# Fitting a nanobody to Rickettsia RecO

A protein surface that mixes oily side chains with acidic ones poses a chemical problem. A binder gains by covering the oily groups, but pays for taking water away from charges unless it offers them new partners. The site here, on the DNA repair protein RecO from Rickettsia, presents this mixture across helix, strand and loop.

The target sequence, possibly a single domain: MSIVYEIRNLEEARNFLSSVEEQLILTNHASSVKYYGMLAIDYMFKTLSKEFPEKVLDLTVNVGEDHAALFTAIKLGYKNIAYTGDSEEARGLLCGYQTVIASDCKERSNPENN

The starting nanobody: QVQLQESGGGLVQPGGSLRLSCAASGLTSSTILLSWYRQAPGKERELVATTLLNSDSAQYADSVKGRFTISRDNAKNTVSLQMNSLKPEDTAVYYCNLRQFSLYTVDRYWGQGTQVTVSS

The predicted pose of the binder on its target:
């Protein structure tokens, strides 16, 4: 099990990562998608992973309820995406990915009905 | 000003359990790592477990995984270390450590330590 750190901006994240010896998973607050947009969040994650490769074990992109951000995160290649929206189409897409979302896919029988 | 108070140490037989507590006061930031370190006689202080107070996540040293568990009581600003299946090798002074992060700085605080002795 690893510590999960929620980034808010690059400067705070750099101060945090430079000051810890622990390895951890990075994520973002759900609201940051609205404030920054997915491309800026992607830039922050890639920058921190490059600057602290020995401390950043993995990334989980939190897109909250934003279906468009979810699609963008998928296109950017993220394999761990937290989605709390209620779109049936979106939840079907996430079952093919590793996610941190609690139990949305646990009863995914594959009935090929209408 | 941040202050840390450890409690819960003592003497216990091999295979026994103890629960350490660290109560923190004076916190001014929302980004806080709380860690347990231990130092046995003649050895360097080593990290045992860490939790980030804003999350449900924790990390453990390999030597204690499956035996020790960090838990939190945010209402009391208390972090506990449940130590099960204790071994003589766990004998050490255990220190609570807090790292409080601001935009450009990290402030570090240590407790006074509490002795844990595992002996038959």
């Amino acid at each position: 099990m690893s510590i999960v750190y929620e980034i808010r901006n690059l400067e705070e994240a750099r101060n945090f990562l430079s000051s810890v010896e622990e390895q951890l998973i990075l994520t973002n607050h759900a609201s940051s998608v609205k404030y920054y947009g997915m491309l800026a969040i992607d830039y922050m994650f890639k920058t921190l992973s490059k600057e602290f490769p020995e401390k950043v074990l993995d990334l989980t992109v939190n897109v909250g309820e934003d279906h468009a951000a979810l699609f963008t995160a998928i296109k950017l290649g993220y394999k761990n995406i937290a989605y709390t929206g209620d779109s049936e189409e979106a939840r079907g897409l996430l079952c093919g990915y590793q996610t941190v979302i609690a139990s949305d896919c646990k009863e995914r029988s594959n009935p090929e009905n209408n | 000003q941040v202050q840390l108070q450890e409690s819960g140490g003592g003497l216990v037989q091999p295979g026994g359990s103890l629960r350490l507590s660290c109560a923190a006061s004076g916190l001014t930031s929302s980004t806080i790592l709380l860690s347990w370190y231990r130092q046995a006689p003649g050895k360097e202080r080593e990290l045992v477990a860490t939790t980030l107070l804003n999350s449900d996540s924790a990390q453990y040293a390999d030597s204690v995984k499956g035996r020790f568990t960090i838990s939190r009581d945010n209402a009391k600003n208390t972090v506990s270390l449940q130590m099960n299946s204790l071994k003589p090798e766990d004998t050490a002074v255990y220190y609570c450590n807090l790292r409080q992060f601001s935009l450009y700085t990290v402030d570090r605080y240590w407790g006074q330590g509490t002795q844990v002795t595992v002996s038959s």

All structures and binding changes here come from computation, with nothing measured in the lab. Residues are numbered sequentially along each chain, not by an antibody scheme.

At the start, the binder's CDR1 loop rests on target Phe16, CDR2 lies along the target strand containing Ile3 and Val4, and CDR3 follows the target helix from Glu11 to Ser19 and reaches Glu22. Each variant edits the binder and is compared with the baseline, the best design so far.

## Serine 55 to glycine, phenylalanine 101 to valine

Do these edits reduce binding? Yes, a large drop is predicted, and the binder cannot be placed reliably. Ser55 in CDR2 only grazes target Val4, whereas Phe101 in CDR3 covers target Phe16, Ser19 and Val20. Valine may be too short to span that patch, though glycine could also loosen CDR2.

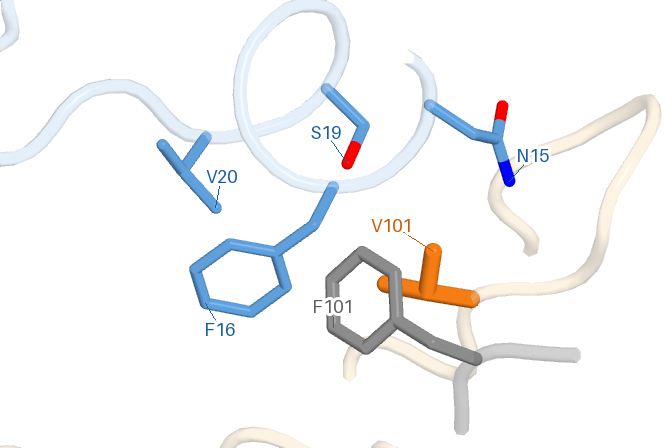
Phenylalanine 101 to valine near target Asn15, Phe16, Ser19 and Val20, with the old side chain gray, the new one orange and target residues blue. Dashes in these pictures mark polar contacts in a single prediction; some don't hold up in repeat predictions, and the text doesn't count them.

## Serine 30 to tryptophan, leucine 33 to tryptophan

How do these CDR1 edits affect complex formation? It is predicted to be disfavoured. Trp30 settles against target Arg8, which serine hardly reaches. Leu33 touches target Phe16, and Trp33 adds Ile3, Val20, Glu22 and Leu24. However, binder Thr50 and Gln59 lose their hydrogen bonds to target Glu22 and Gln23, suggesting that the added bulk displaces polar partners.

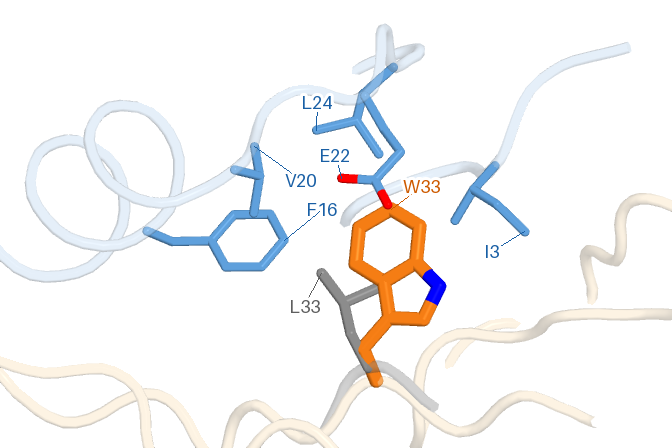
Leucine 33 to tryptophan among target Ile3, Phe16, Val20, Glu22 and Leu24.

## Threonine 50 to tryptophan, arginine 108 to histidine

Is this variant expected to keep, gain or lose binding? It is likely to lose a great deal, and no dependable complex emerges. Thr50 in CDR2 touches target Ile3 and hydrogen-bonds to Glu22, while Arg108 in CDR3 bonds to the target's Ser19 backbone. Tryptophan may crowd the first site, and histidine may fall short of the second.

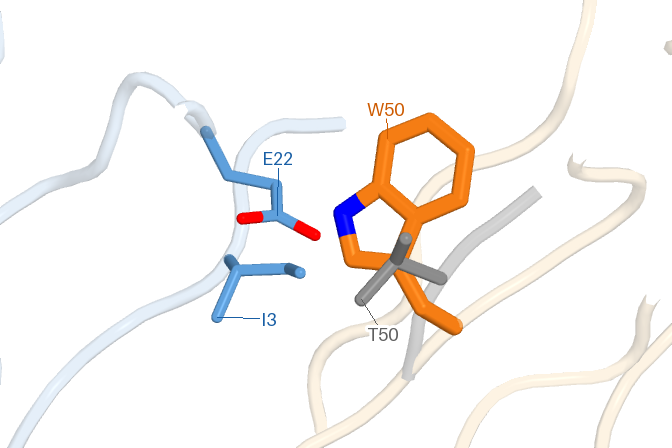
Threonine 50 to tryptophan beside target Ile3 and Glu22.

## Serine 55 to threonine, leucine 103 to tyrosine

Is binding better after these edits, or not? Better, the prediction says. Thr55 turns a glancing contact with target Val4 into a snug one, with a hydrogen bond to its backbone. Tyr103 in CDR3 lies against target Glu11 and Glu12 as leucine does, but its polar tip may suit acidic surroundings better. Either could be responsible, and both enter the baseline.

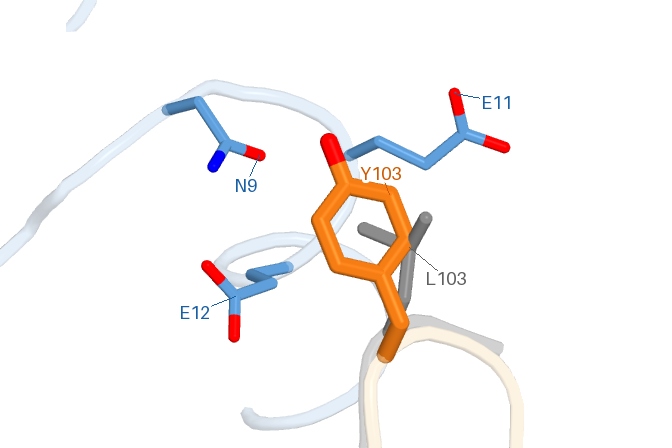
Leucine 103 to tyrosine near target Asn9, Glu11 and Glu12.

## Phenylalanine 101 to tryptophan, tyrosine 103 to asparagine

Is this variant predicted to be the better binder? No, it is comparable, so the baseline stays. Trp101 keeps target Phe16 and Val20, reaches Asn15 and hydrogen-bonds to Ser19. Asn103 gives up the target glutamates and bonds to Asn15 through its backbone, while binder Thr105 loses such a bond. Gains and losses may cancel.

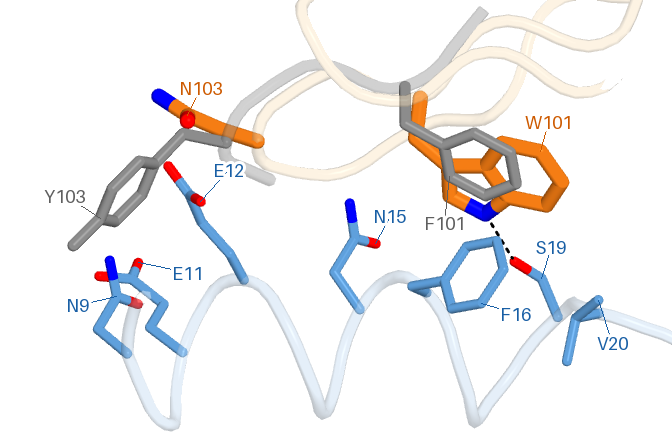
Phenylalanine 101 to tryptophan and tyrosine 103 to asparagine along the target surface from Asn9 to Val20.

## Threonine 31 to isoleucine, tyrosine 104 to phenylalanine

Suppose both edits are introduced: what happens to binding? It probably weakens. Ile31 in CDR1 keeps threonine's contact with target Phe16 and adds Tyr5 and Glu12. Phe104 in CDR3 leaves target Glu11, where tyrosine rests, and only brushes Asn15. The cost could come from that lost contact or from putting an oily group against target Glu12.

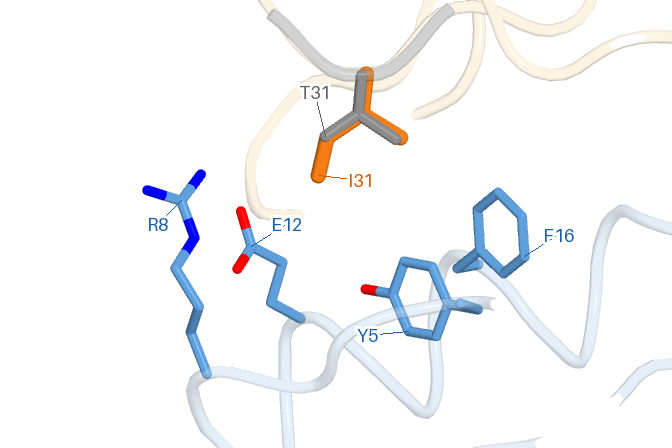
Threonine 31 to isoleucine near target Tyr5, Arg8, Glu12 and Phe16.

## Threonine 31 to phenylalanine, tyrosine 103 to arginine

Does this pair reduce binding? Yes, sharply, according to the prediction. Phe31 retains target Phe16 and adds Tyr5, but binder Leu52 loses both, as though the ring takes its place. Arg103 keeps target Glu12, loses Glu11 and forms no salt bridge. Opposite charges evidently need suitable geometry as well as proximity.

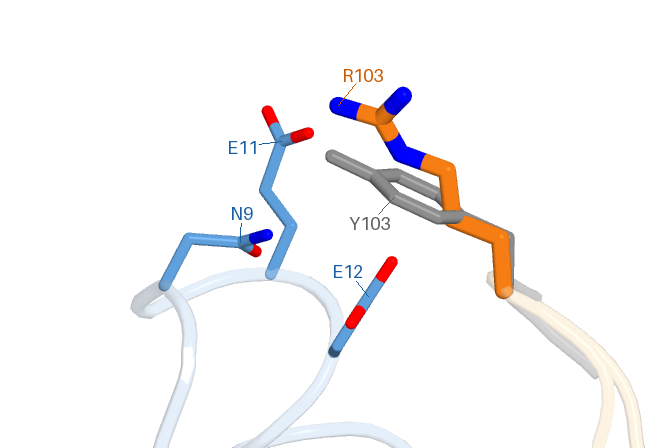
Tyrosine 103 to arginine near target Asn9, Glu11 and Glu12.

## Glutamine 59 to histidine, threonine 105 to serine

What do these edits do to complex formation? It is predicted to be favoured, and both join the baseline. His59 in CDR2 keeps glutamine's contacts with target Ile3 and Glu22 but drops the bond to the Gln23 backbone. Ser105 in CDR3 preserves the backbone bond to target Asn15.

The gain may lie in a small reseating. Binder Ala58 now pairs backbone to backbone with target Ile3, Arg99 bonds to the target's Ser19 backbone, and framework Leu47 reaches target Glu21, although some oily contacts with target Tyr5 and Val20 go.

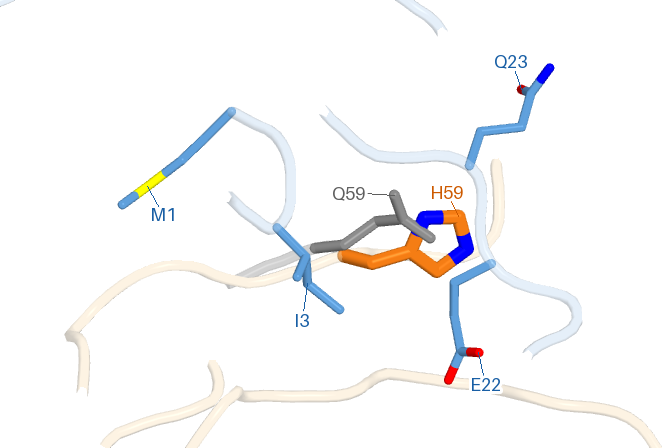
Glutamine 59 to histidine near target Met1, Ile3, Glu22 and Gln23.

## Arginine 99 to threonine, tyrosine 103 to leucine

Should this variant keep, gain or lose binding? It is likely to lose heavily, with no trustworthy placement. In the baseline, Arg99 in CDR3 forms a salt bridge with target Glu22, and Tyr103 hydrogen-bonds to target Asn9. Since the starting design manages with Leu103, the short, uncharged Thr99 is the stronger suspect.

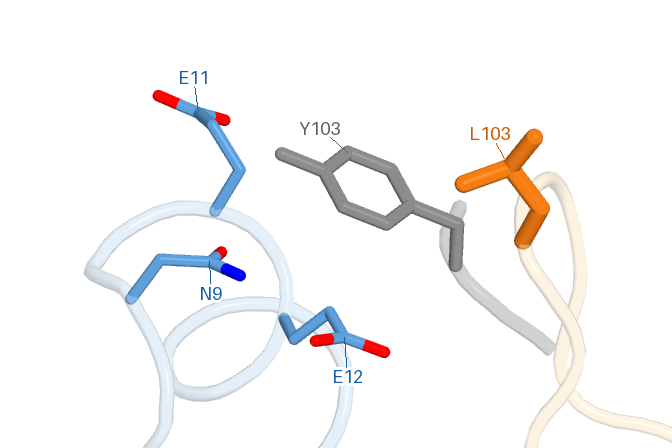
Tyrosine 103 to leucine, overlaid on the baseline pose near target Asn9, Glu11 and Glu12.

## Arginine 99 to glutamine, tyrosine 103 to arginine

Is binding better with this pair? No, it is predicted to be worse. Gln99 loses the salt bridge to target Glu22 and merely skims Ser19. Arg103 touches target Asn9 and Glu11 and bonds to Asn15 through its backbone, again without a salt bridge. Positive charge moved along CDR3 does not appear to replace the original pairing.

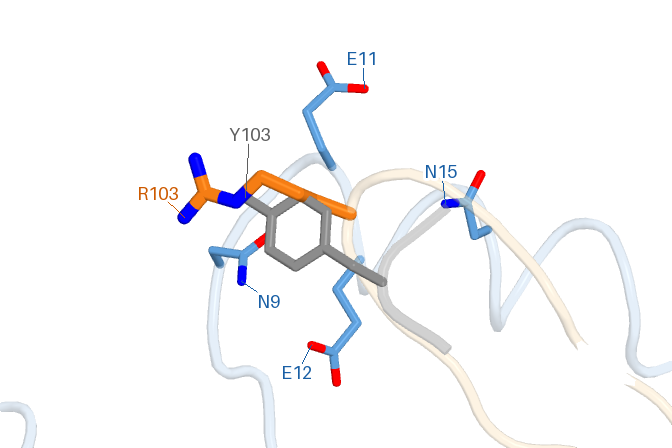
Tyrosine 103 to arginine near target Asn9, Glu11, Glu12 and Asn15.

## Tyrosine 103 to aspartate, tyrosine 104 to aspartate

Is this the better binder in the prediction? No, it is worse. Asp103 keeps only faint contact with target Asn9, Glu11 and Glu12, where tyrosine sits closely. Asp104, like the tyrosine it replaces, just brushes target Asn15. Repulsion from the glutamates and loss of ring surface are both plausible causes.

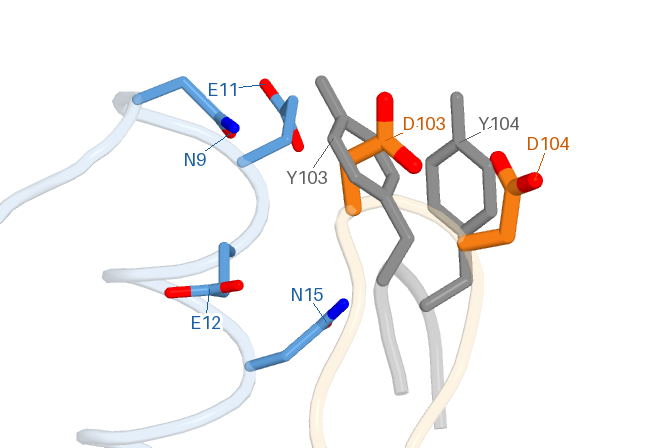
Tyrosines 103 and 104 to aspartate near target Asn9, Glu11, Glu12 and Asn15.

## Leucine 33 to valine, serine 35 to methionine

Suppose CDR1 takes these edits: how does binding respond? It probably weakens greatly, and the binder's position becomes uncertain. Leu33 rests on target Phe16, and Ser35 sits at the fringe of target Glu22. Valine may not reach the ring, while methionine may intrude on the glutamate's polar partners.

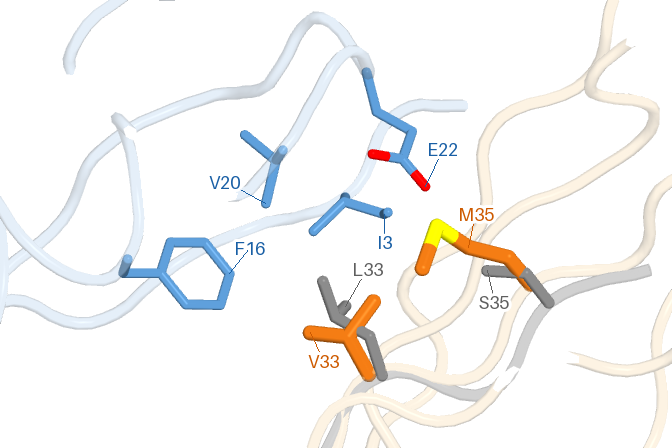
Leucine 33 to valine and serine 35 to methionine, overlaid on the baseline pose near target Ile3, Phe16, Val20 and Glu22.

## Leucine 33 to isoleucine, aspartate 56 to glycine

Do these edits reduce binding? Yes, that is the prediction. Ile33 still meets target Phe16, and Gly56 in CDR2 gives up only a marginal contact with target Met1. Elsewhere, binder Thr50 loses its bond to target Glu22, and Leu47 leaves target Glu21 and Glu22. Altered branching or a looser loop may shift the binder.

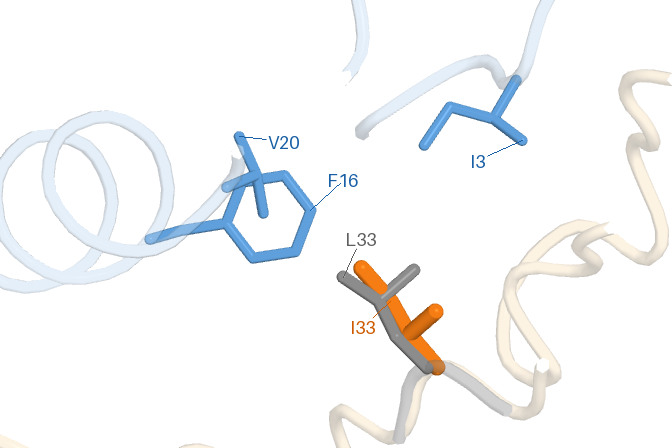
Leucine 33 to isoleucine near target Ile3, Phe16 and Val20.

## Serine 30 to threonine, tyrosine 104 to phenylalanine

How does complex formation fare with this pair? It is predicted to be essentially unaffected, and the baseline stands. Neither serine nor threonine at 30 holds a steady target contact. Phe104 grazes target Glu11 and Asn15, hardly more than tyrosine does. This tolerance hints that Ile31 caused the earlier loss alongside Phe104, though the baseline has since changed.

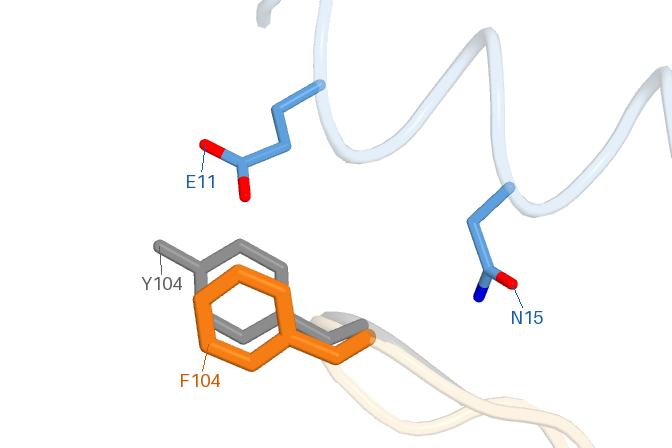
Tyrosine 104 to phenylalanine near target Glu11 and Asn15.

## Serine 57 to threonine, arginine 99 to isoleucine

Is binding expected to be kept, gained or lost? A large loss is likely, with no reliable complex to inspect. Ser57 in CDR2 lies against target Ile3 and Val4 and bonds to the Val4 backbone. Threonine retains a hydroxyl but might crowd the strand. Isoleucine cannot reproduce the bonds from Arg99 to target Ser19 and Glu22, which seems the larger change.

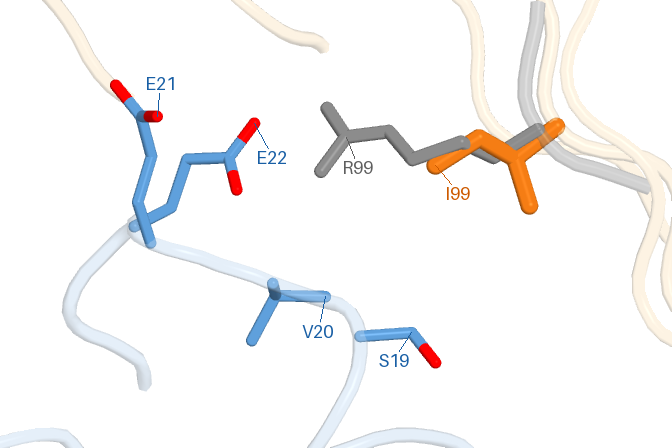
Arginine 99 to isoleucine, overlaid on the baseline pose near target Ser19, Val20, Glu21 and Glu22.

## Threonine 55 to asparagine, arginine 108 to asparagine

Is binding better afterwards, or not? It is predicted to be worse. Asn55 bonds to the backbone of target Val4, which Thr55 only grazes in this baseline. Asn108 loses arginine's bond to target Ser19 and finds no steady replacement, probably for lack of reach. Binder Thr50 also loses its bond to target Glu22.

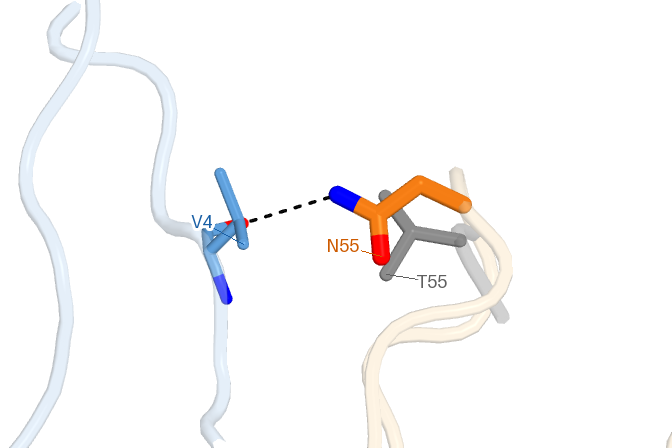
Threonine 55 to asparagine beside target Val4.

## Serine 57 to phenylalanine, alanine 58 to phenylalanine

Is this variant predicted to bind better? No, far worse, and its placement is unresolved. Ser57 and Ala58 hold CDR2 against the backbone of target Val4 and Ile3. Such hydrogen bonds need close approach, which bulky rings could prevent, and Phe57 also lacks serine's hydroxyl.

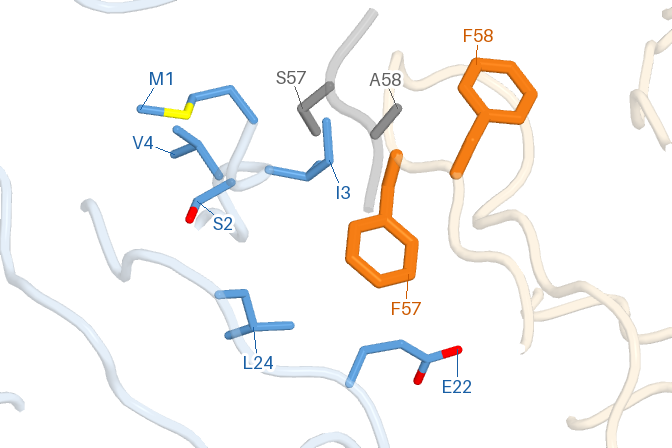
Serine 57 to phenylalanine and alanine 58 to phenylalanine near target Met1 to Val4, Glu22 and Leu24.

## Arginine 99 to glutamine, arginine 108 to tryptophan

Suppose both arginines are replaced: what becomes of binding? It probably falls steeply, and no credible arrangement is found. Both bond to the target's Ser19 backbone, and Arg99 also pairs with target Glu22. The earlier Gln99 variant, which keeps Arg108, suffers less, so the arginines may share the work, although that variant also differs at 103.

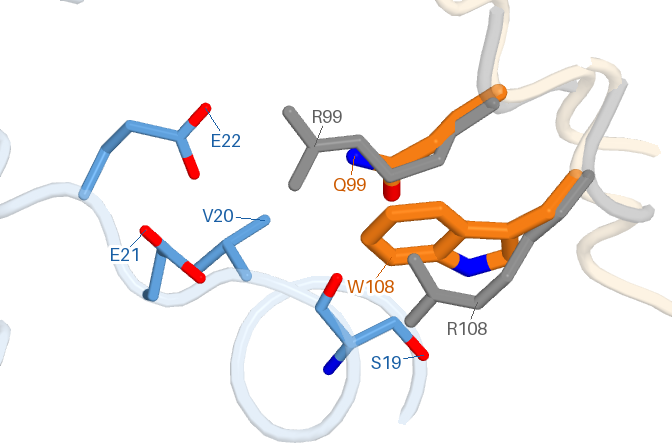
Arginine 99 to glutamine and arginine 108 to tryptophan, overlaid on the baseline pose near target Ser19 to Glu22.

## Arginine 99 to methionine, serine 105 to aspartate

Does this combination reduce binding? Yes, a severe loss is predicted, with no convincing binding position. Methionine offers much of arginine's length but no charge for target Glu22. Ser105 bonds to target Asn15 through its backbone, which aspartate could also do, but the added negative charge may be unwelcome on this acidic surface.

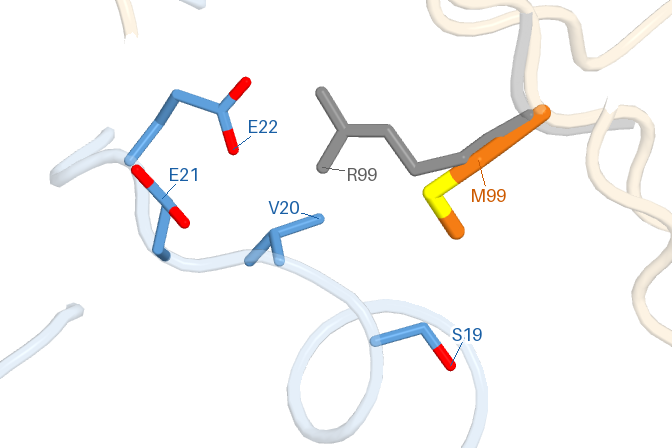
Arginine 99 to methionine, overlaid on the baseline pose near target Ser19 to Glu22.

## The resulting nanobody

The best design overall carries serine 55 to threonine, glutamine 59 to histidine, leucine 103 to tyrosine and threonine 105 to serine. It is predicted to bind better than the start, with moderate confidence in the modelled interface.

Its sequence: QVQLQESGGGLVQPGGSLRLSCAASGLTSSTILLSWYRQAPGKERELVATTLLNTDSAHYADSVKGRFTISRDNAKNTVSLQMNSLKPEDTAVYYCNLRQFSYYSVDRYWGQGTQVTVSS

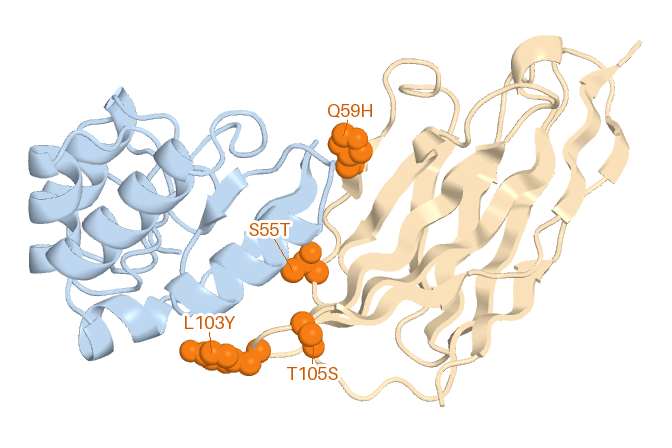
The whole final complex, with the target pale blue, the binder pale orange and side chains that differ from the start as orange spheres.

## What this target wants from a binder

Because edits come in pairs, preferences at single positions are inferences. Most consistently, the predictions favour arginine at binder position 99, paired with target Glu22: every variant replacing it fares worse. They also favour Arg108 reaching the target's Ser19 backbone and the small, polar Thr50 bonding to target Glu22.

Over target Phe16, they favour Thr31, Leu33 and an aromatic ring at 101. Along target Ile3 and Val4, they favour compact Ser57 and Ala58, which allow hydrogen bonds to the strand's backbone. Thr55 with Tyr103, and His59 with Ser105, help as pairs, with the tyrosine covering target Asn9, Glu11 and Glu12. Positions 30 and 104 appear to tolerate conservative edits.

The predictions discourage extra bulk at binder positions 31, 33, 35, 50, 57 and 58, added acids in CDR3, and arginine at 103. Above all, they favour keeping the polar links around target Ser19 and Glu22 over simply touching more of the target.